Side-chain requirements of a helical minibinder against RsfS

The site considered here, on the ribosomal silencing factor RsfS from Chloroflexota, posed a problem of mixed chemistry. Aromatic and aliphatic side chains lay among acidic residues and backbone polar groups, so a binder had to cover a greasy surface without stranding groups that would otherwise bond to water. A 77-residue helical minibinder was mutated one position at a time, and each candidate was compared with the baseline, the best design up to that point. All structures and binding outcomes were computed by structure prediction, and none was measured.

Target sequence: MNKLENSNSLDLSRRIVDIASDQKADDILLLDVRSQIYYTDFLVFFSMDTDRQINAVVRDIESQLKANGNTLYTKEGLAENGWVVMDFFDVIVHIFKPEVREIYQLEKFFEFGTELVRMI

Starting binder sequence: MVEEMKKEAEKLISQVEKVKNDLEKINNLQKEIKELLDAVHMQLLVEKDEDNKFILIYTAFGLIQGLPILRYFKAKN

Structure prediction before any mutation:
């Protein structure tokens, strides 16, 4: 295990949480999965009520992270369908409309992760 | 239709585990997984049967993990 794990990827995930919080996202969850999942370090989940809000936060995250040198690998889903996923390699972001989040309860599949942030 | 989506997803996920060193196959699987995940998600949004919802949720969970797994395999090459 790398003892320098408190590094760029943790800072990246905290920045994404701050962007989401500034954009008034609900139910923000940051999970540390470094000990359990090999393909990423952190998962970020949050809810937004409208297509417009989702599209705005997606643009904001991508723009700020690109300016910081963090490249988006892929974005999946459409705001109008209530689930968007952004893969930044070391951090994967799941953005849901509340009703879609309730259907999936996707974060329950990752309960083995360590909660670093929980904002209602 | 929901069982067919489940069977197809299981086939694709099985291939993800087998193709870790073949870049062309990885790229093709990423495309197929993206297409099926979108279809599964859209079906879940209109699905009313609780057993089918359960199947679709687990199917989407498997597929959404396949994409970063394939990304990881590409980076190791």
């Amino acid at each position: 295990m790398n003892k320098l794990e408190n590094s760029n990827s943790l800072d990246l995930s905290r920045r994404i949480v701050d962007i989401a919080s500034d954009q008034k996202a609900d139910d923000i969850l940051l999970l540390d999965v470094r000990s359990q999942i090999y393909y990423t370090d952190f998962l970020v989940f949050f809810s937004m009520d409208t297509d417009r809000q989702i599209n705005a936060v997606v643009r904001d995250i991508e723009s700020q992270l690109k300016a910081n040198g963090n490249t988006l690998y892929t974005k999946e889903g459409l705001a109008e369908n209530g689930w968007v996923v952004m893969d930044f390699f070391d951090v994967i972001v799941h953005i849901f409309k509340p009703e879609v989040r309730e259907i999936y309860q996707l974060e329950k599949f990752f309960e083995f992760g360590t909660e670093l942030v929980r904002m209602i | 239709m929901v069982e067919e989506m489940k069977k197809e997803a299981e086939k694709l996920i099985s291939q993800v585990e087998k193709v870790k060193n073949d870049l062309e196959k990885i790229n093709n699987l990423q495309k197929e997984i993206k297409e099926l995940l979108d279809a599964v998600h859209m079906q879940l949004l209109v699905e009313k049967d609780e057993d089918n919802k359960f199947i679709l949720i687990y199917t989407a969970f498997g597929l959404i993990q396949g994409l970063p797994i394939l990304r990881y395999f590409k980076a190791k090459n």

1. All told, the p.Asn52Lys variant was predicted to bind no differently from the baseline. Position 52, in the binder's third helix, had no persistent contact with the target as either asparagine or lysine, which probably left the added charge exposed to solvent. The starting design remained the baseline.

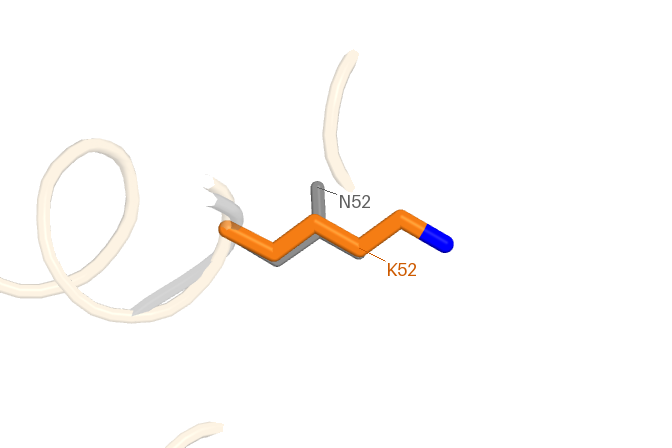
Close-up of p.Asn52Lys, with the old side chain in gray and the new one in orange; target residues, blue in these views, were too distant to be drawn. These views use one predicted model apiece and draw its polar contacts as dashes; the text goes by what most predictions agree on, which may be fewer bonds.

2. With p.Gln65Asp, predicted affinity fell steeply. Gln65, in helix 3, had hydrogen-bonded to the target's Tyr39 and rested against it, whereas the variant could not be placed reliably on the target. Aspartate was probably too short to reproduce that interaction and costly to dehydrate beside an aromatic ring.

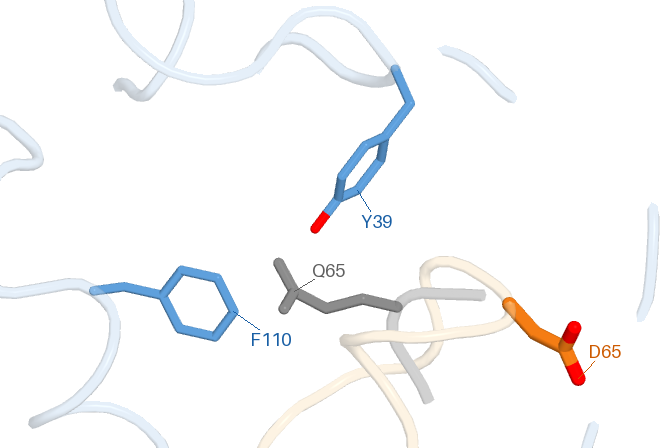
The p.Gln65Asp variant laid onto the earlier pose, with target Tyr39 and Phe110.

3. The consequence of p.Ile69His was much weaker predicted binding. Histidine retained this helix 3 position's packing against target Tyr38 and Tyr39 and added a hydrogen bond to Tyr38. However, binder Pro68, Tyr72 and Lys74 lost contact with target Ile92, Tyr39 and Tyr73, respectively. The polar ring apparently unsettled its neighbors more than the new bond could repay.

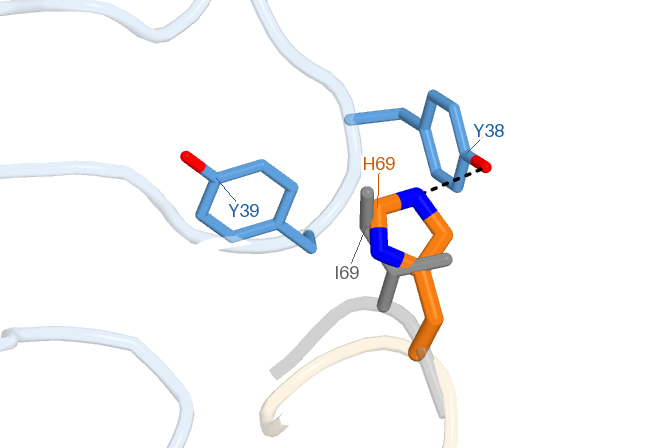
Close-up of p.Ile69His with target Tyr38 and Tyr39.

4. Overall, the p.Tyr58His variant was expected to bind about as well as the baseline, and it was not adopted. Both rings lay against the target's Phe109 from helix 3, suggesting that the smaller one sufficed. Binder Leu45 and Phe73 gained packing with target Val100 and Tyr38, while binder Lys74 lost its hydrogen bond to target Tyr73.

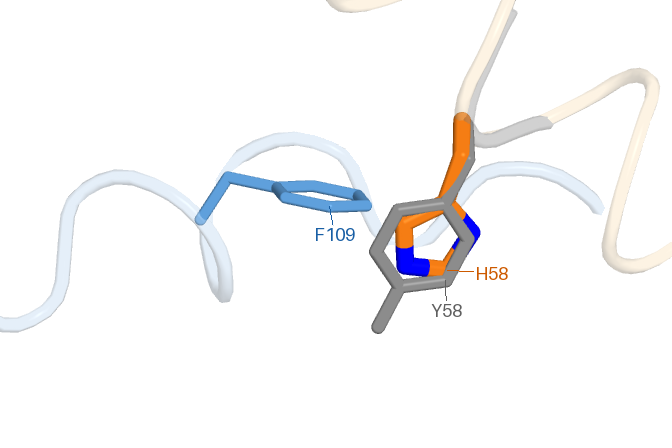
Close-up of p.Tyr58His with target Phe109.

5. For p.Arg71Leu, computed affinity dropped sharply, and no dependable binding arrangement emerged. From helix 3, Arg71 had formed a salt bridge with target Asp87, hydrogen-bonded to the backbone of Tyr39 and Phe89, and packed against Tyr73, Asp87 and Phe89. Leucine offered neither charge nor side-chain hydrogen-bond donors, which plausibly removed a polar anchor.

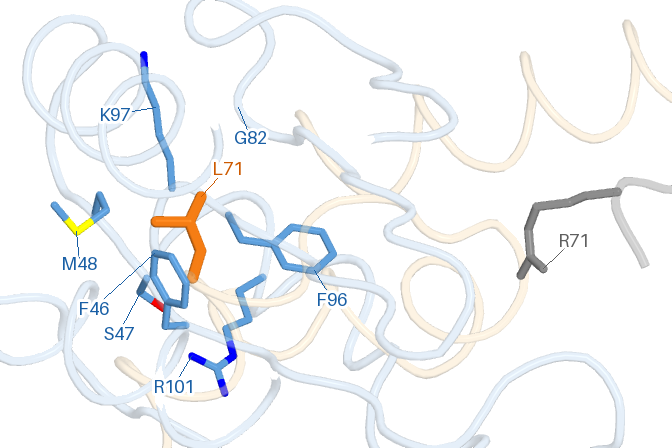
The p.Arg71Leu variant laid onto the earlier pose, with target residues including Phe46, Met48, Phe96 and Arg101.

6. The result of p.Leu67Glu was greatly weakened binding in the prediction. Leu67, also in helix 3, had leaned on the target's Glu76, and the variant's position on the target became uncertain. A glutamate here would have set one carboxylate against another, so repulsion was a likely cause.

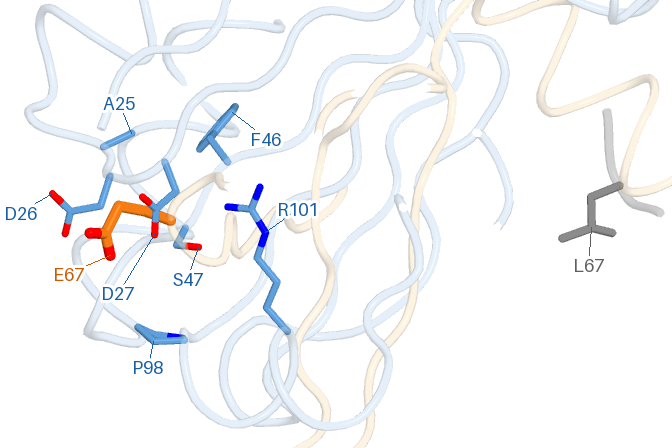
The p.Leu67Glu variant laid onto the earlier pose, with target residues including Asp26, Asp27, Phe46 and Arg101.

7. On balance, the p.Phe73Glu variant was predicted to bind far more weakly. Phe73, late in helix 3, had only grazed target Tyr38, and glutamate made no lasting contact. Binder Tyr72 parted from target Tyr38 and Ile57 from target Ile103, while Leu45 exchanged target Asn81 for Val100. So slight an original contact did not explain the loss; the phenylalanine may have supported the binder's own packing.

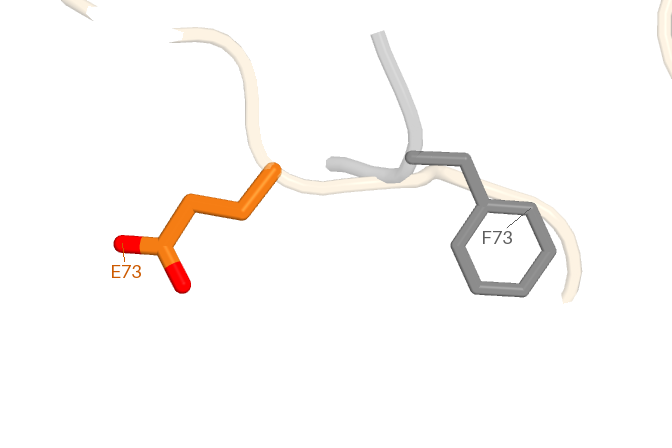
Close-up of p.Phe73Glu, with the old binder laid onto the new pose and no target residue near enough to be drawn.

8. With p.Leu37Glu, modelled affinity went far down. Leu37, in helix 2, had packed against the target's Trp83, and the variant yielded no trustworthy complex. The likely penalty was burial of a charge where a nonpolar side chain had covered the indole ring.

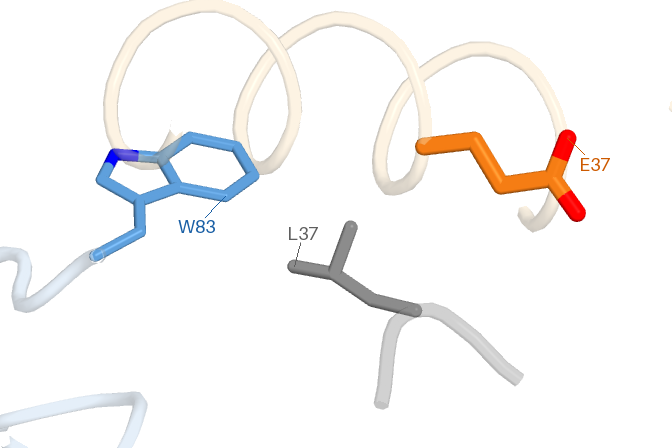
The p.Leu37Glu variant laid onto the earlier pose, with target Trp83.

9. The consequence of p.Leu44Val was a large loss of predicted binding. Leu44 had reached from helix 2 to target Ile103 and Tyr104, but the variant had no well-defined placement. Although still hydrophobic, valine is shorter and its β-branching suits helices less well, and either property could have been responsible.

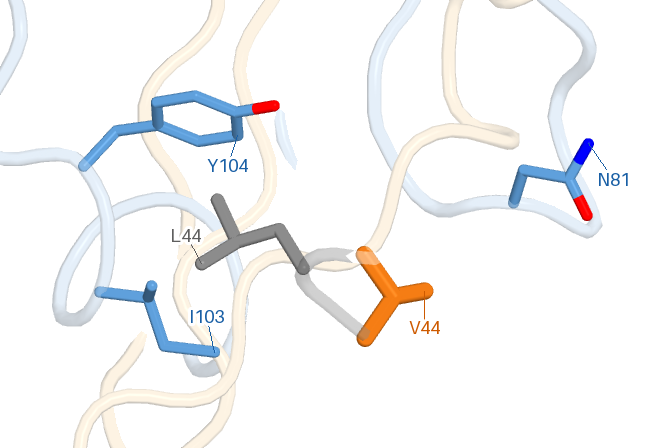
The p.Leu44Val variant laid onto the earlier pose, with target Asn81, Ile103 and Tyr104.

10. All told, the p.Tyr58Ile variant was expected to bind much more weakly, and its orientation on the target was unresolved. Since tyrosine and histidine had both served against target Phe109, this position appeared to need a flat ring, for which a branched aliphatic group was a poor substitute.

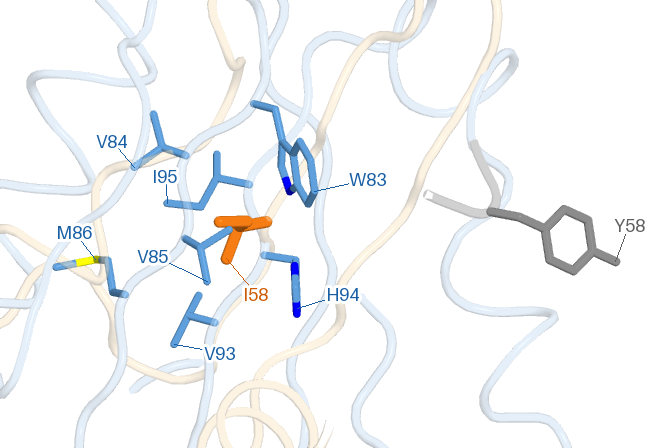
The p.Tyr58Ile variant laid onto the earlier pose, with target residues including Trp83, Val85, Met86 and Ile95.

11. For p.Pro68Met, predicted affinity rose, and this candidate became the baseline. Methionine packed against target Tyr39 and Ile92, as proline had. Binder Tyr72 and Ala75 gained target Phe89, and Leu45 gained Val100, although binder Gln30 lost its bond to target Tyr73 and Ile64 left target Trp83 and Val85. Restoring a backbone amide hydrogen probably regularized helix 3, while the flexible side chain may have fitted the hydrophobic surface more closely.

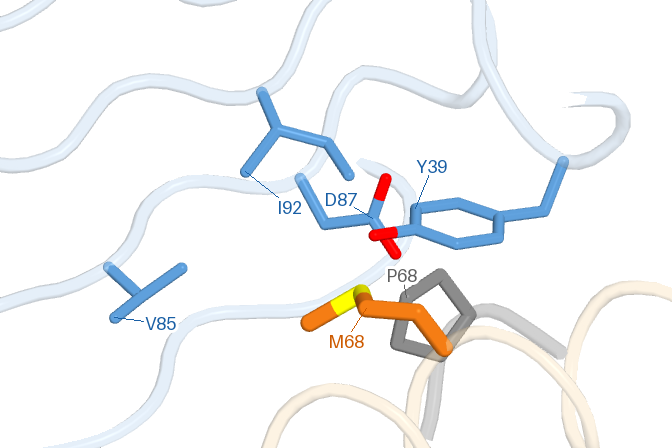
Close-up of p.Pro68Met with target Tyr39, Val85, Asp87 and Ile92.

12. The effect of p.Ala60Pro, made on this new baseline, was severely weakened predicted binding. Ala60 had sat against the target's Tyr104, and the variant could not be positioned with confidence. Proline cannot donate a helical hydrogen bond, so it probably distorted helix 3 within its binding face.

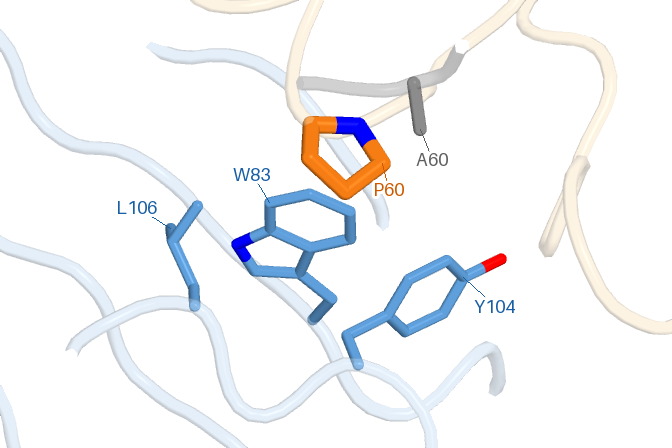
Close-up of p.Ala60Pro with target Trp83, Tyr104 and Leu106.

13. Overall, the p.Ile57Tyr variant was predicted to bind more strongly, and it was carried forward with Met68. From helix 3, isoleucine had touched target Ile103, Tyr104 and Phe109; tyrosine instead packed against Trp83, Val100 and Tyr104 and hydrogen-bonded to the Asn81 backbone. Binder His41 gave up its bonds to that backbone and to Tyr104, along with its packing on Trp83. Binder Glu17 gained a bond to target Tyr38, while binder Leu37 and Asp38 approached target Glu76, the latter bringing like charges together. The larger ring seemed to fill this aromatic region better and reseat the interface.

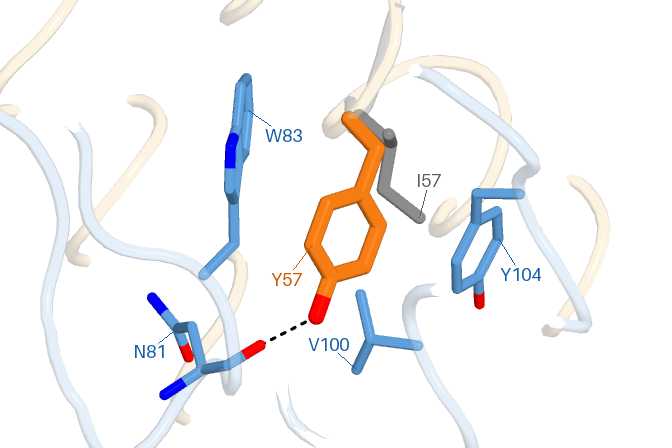
Close-up of p.Ile57Tyr, with the old binder laid onto the new pose, showing target Asn81, Trp83, Val100 and Tyr104.

14. With p.Tyr57Phe, computed affinity stayed level, and Tyr57 was retained. Phenylalanine lacked the bond to target Asn81 but kept Trp83 and Tyr104, trading Val100 for Phe96 and Leu106. Binder Glu50 and Lys53 lost target Tyr104, and Tyr58 lost Leu106, while Leu45 gained target Glu80. The ring, more than its hydroxyl, therefore appeared to supply the advantage over isoleucine.

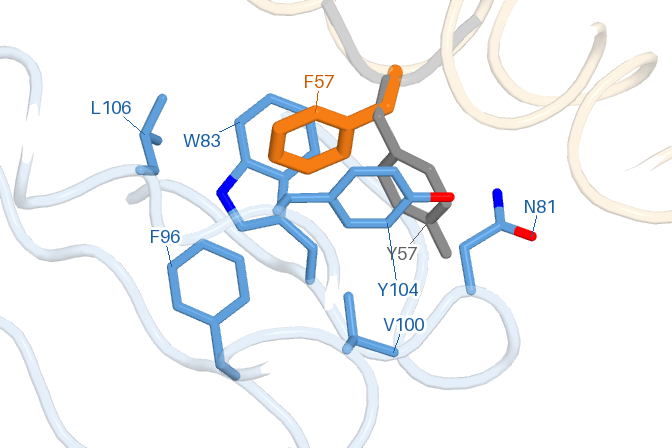
Close-up of p.Tyr57Phe with target Asn81, Trp83, Phe96, Val100, Tyr104 and Leu106.

15. The consequence of p.Glu50Arg was weaker predicted binding. Glu50, early in helix 3, had hydrogen-bonded to target Tyr104; arginine made no sustained contact, and binder Lys53 also left that tyrosine. The preceding candidate had shed both interactions without penalty, so their loss was an incomplete explanation. Repulsion between arginine and Lys53, a helical turn away, may have contributed.

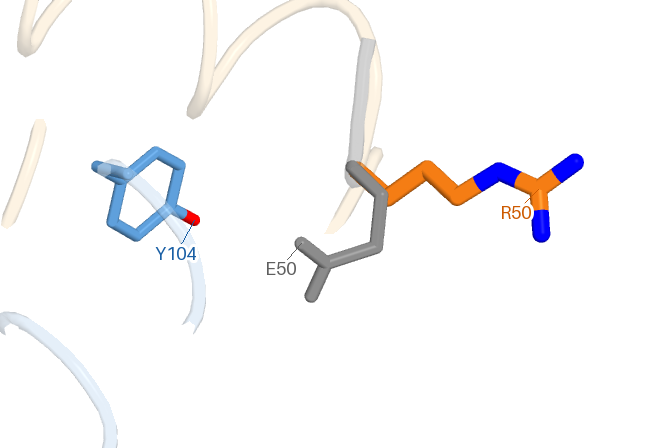
Close-up of p.Glu50Arg with target Tyr104.

16. On balance, the p.His41Glu variant was expected to bind no differently, and the baseline stood. In helix 2, glutamate preserved histidine's packing and hydrogen bond with target Gly77, as well as the binder backbone's bond to Asn81. It lost target Leu78 and replaced a hydrogen bond to Glu76 with a like-charge approach, while binder Ala60 left target Trp83. The retained loop contacts apparently sufficed.

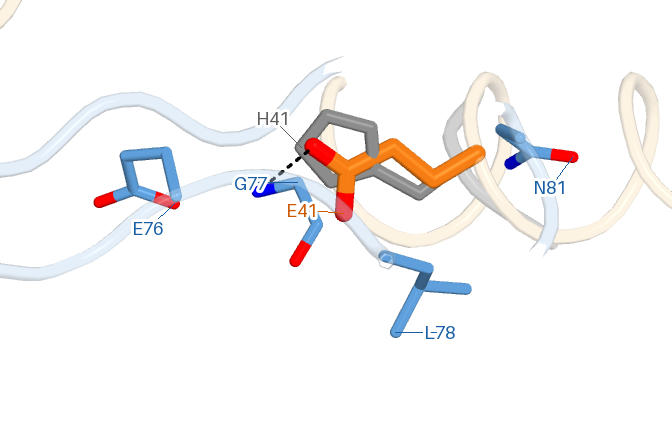
Close-up of p.His41Glu with target Glu76, Gly77, Leu78 and Asn81.

17. For p.Leu45Ile, predicted affinity was essentially flat, and leucine was kept. This helix 2 position still touched target Leu78 and bonded through its backbone to Asn81, while its other packing partner changed from Asn81 to Glu80. Either isomer seemed able to cover this edge of the site.

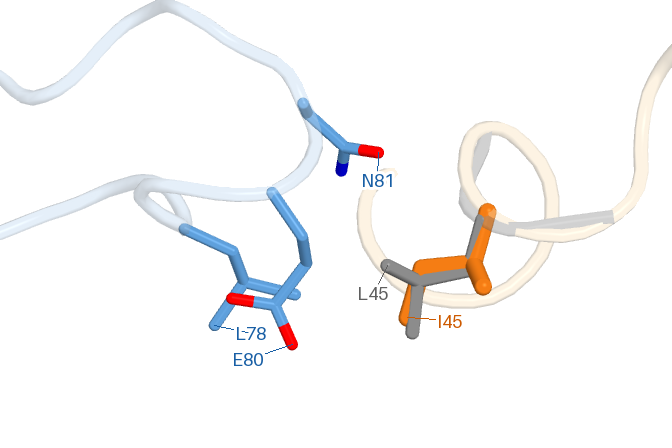
Close-up of p.Leu45Ile with target Leu78, Glu80 and Asn81.

18. The result of p.Leu37Lys was far weaker modelled binding, with no reliable arrangement of the complex. Leu37 now rested against target Glu76, so lysine might have supplied a salt bridge. Together with the earlier glutamate result, the outcome suggested that the position required nonpolar packing and accepted neither charge.

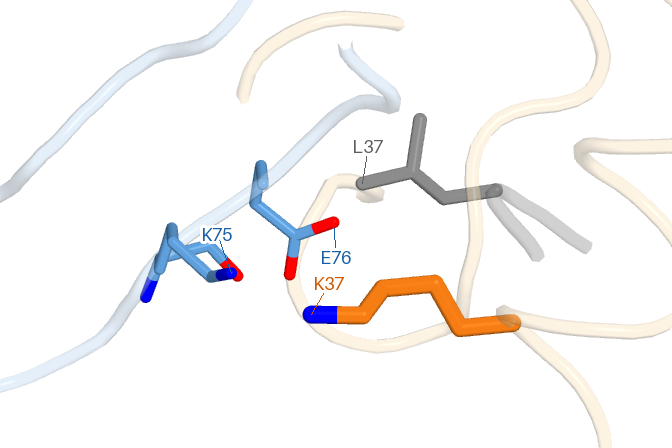
The p.Leu37Lys variant laid onto the earlier pose, with target Lys75 and Glu76.

19. All told, the p.His41Asp variant was predicted to bind far more weakly, and its placement was uncertain. Charge alone could not explain this, because glutamate had been tolerated. The shorter aspartate may have failed to reach the target's Gly77 backbone while still lying near Glu76, and it is also a poorer helix former.

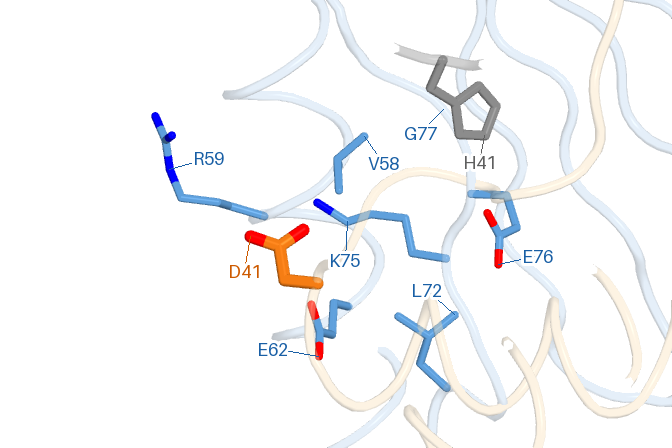
The p.His41Asp variant laid onto the earlier pose, with target residues including Lys75, Glu76 and Gly77.

The best design overall was candidate 13, which combined p.Pro68Met and p.Ile57Tyr. It had a confidently modelled interface and was predicted to bind far better than the starting design.

Final binder sequence: MVEEMKKEAEKLISQVEKVKNDLEKINNLQKEIKELLDAVHMQLLVEKDEDNKFILYYTAFGLIQGLMILRYFKAKN

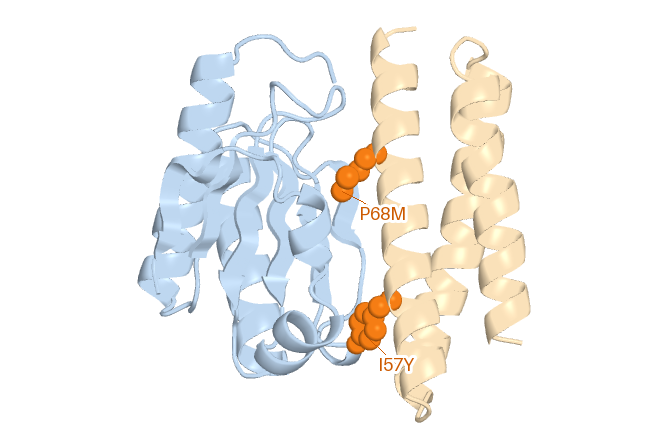
The final complex, with the target in pale blue, the binder in pale orange, and the side chains of Tyr57 and Met68 as orange spheres.

The predictions favored a continuous hydrophobic face on helix 3, secured by well-placed polar groups. They favored tyrosine or phenylalanine at binder position 57 against target Trp83 and Tyr104, a flat ring at 58 against Phe109, methionine at 68 against Tyr39 and Ile92, and isoleucine at 69 against Tyr38 and Tyr39. Binder Phe61 and Ile64 also lay against the target's Trp83, although neither was varied. The preferred polar anchors were binder Arg71, paired with target Asp87 and nearby backbone, Gln65 at target Tyr39, and Glu50 at target Tyr104.

Leucine was preferred at binder positions 37, 44 and 67, and phenylalanine at 73. There was some latitude at 41 (histidine or glutamate), 45 (leucine or isoleucine) and 52 (asparagine or lysine). The predictions argued against proline within the binding helix, charges in place of nonpolar packing residues, shortened side chains at 41, 44 and 65, and trading a well-packed hydrophobic group for an extra hydrogen bond.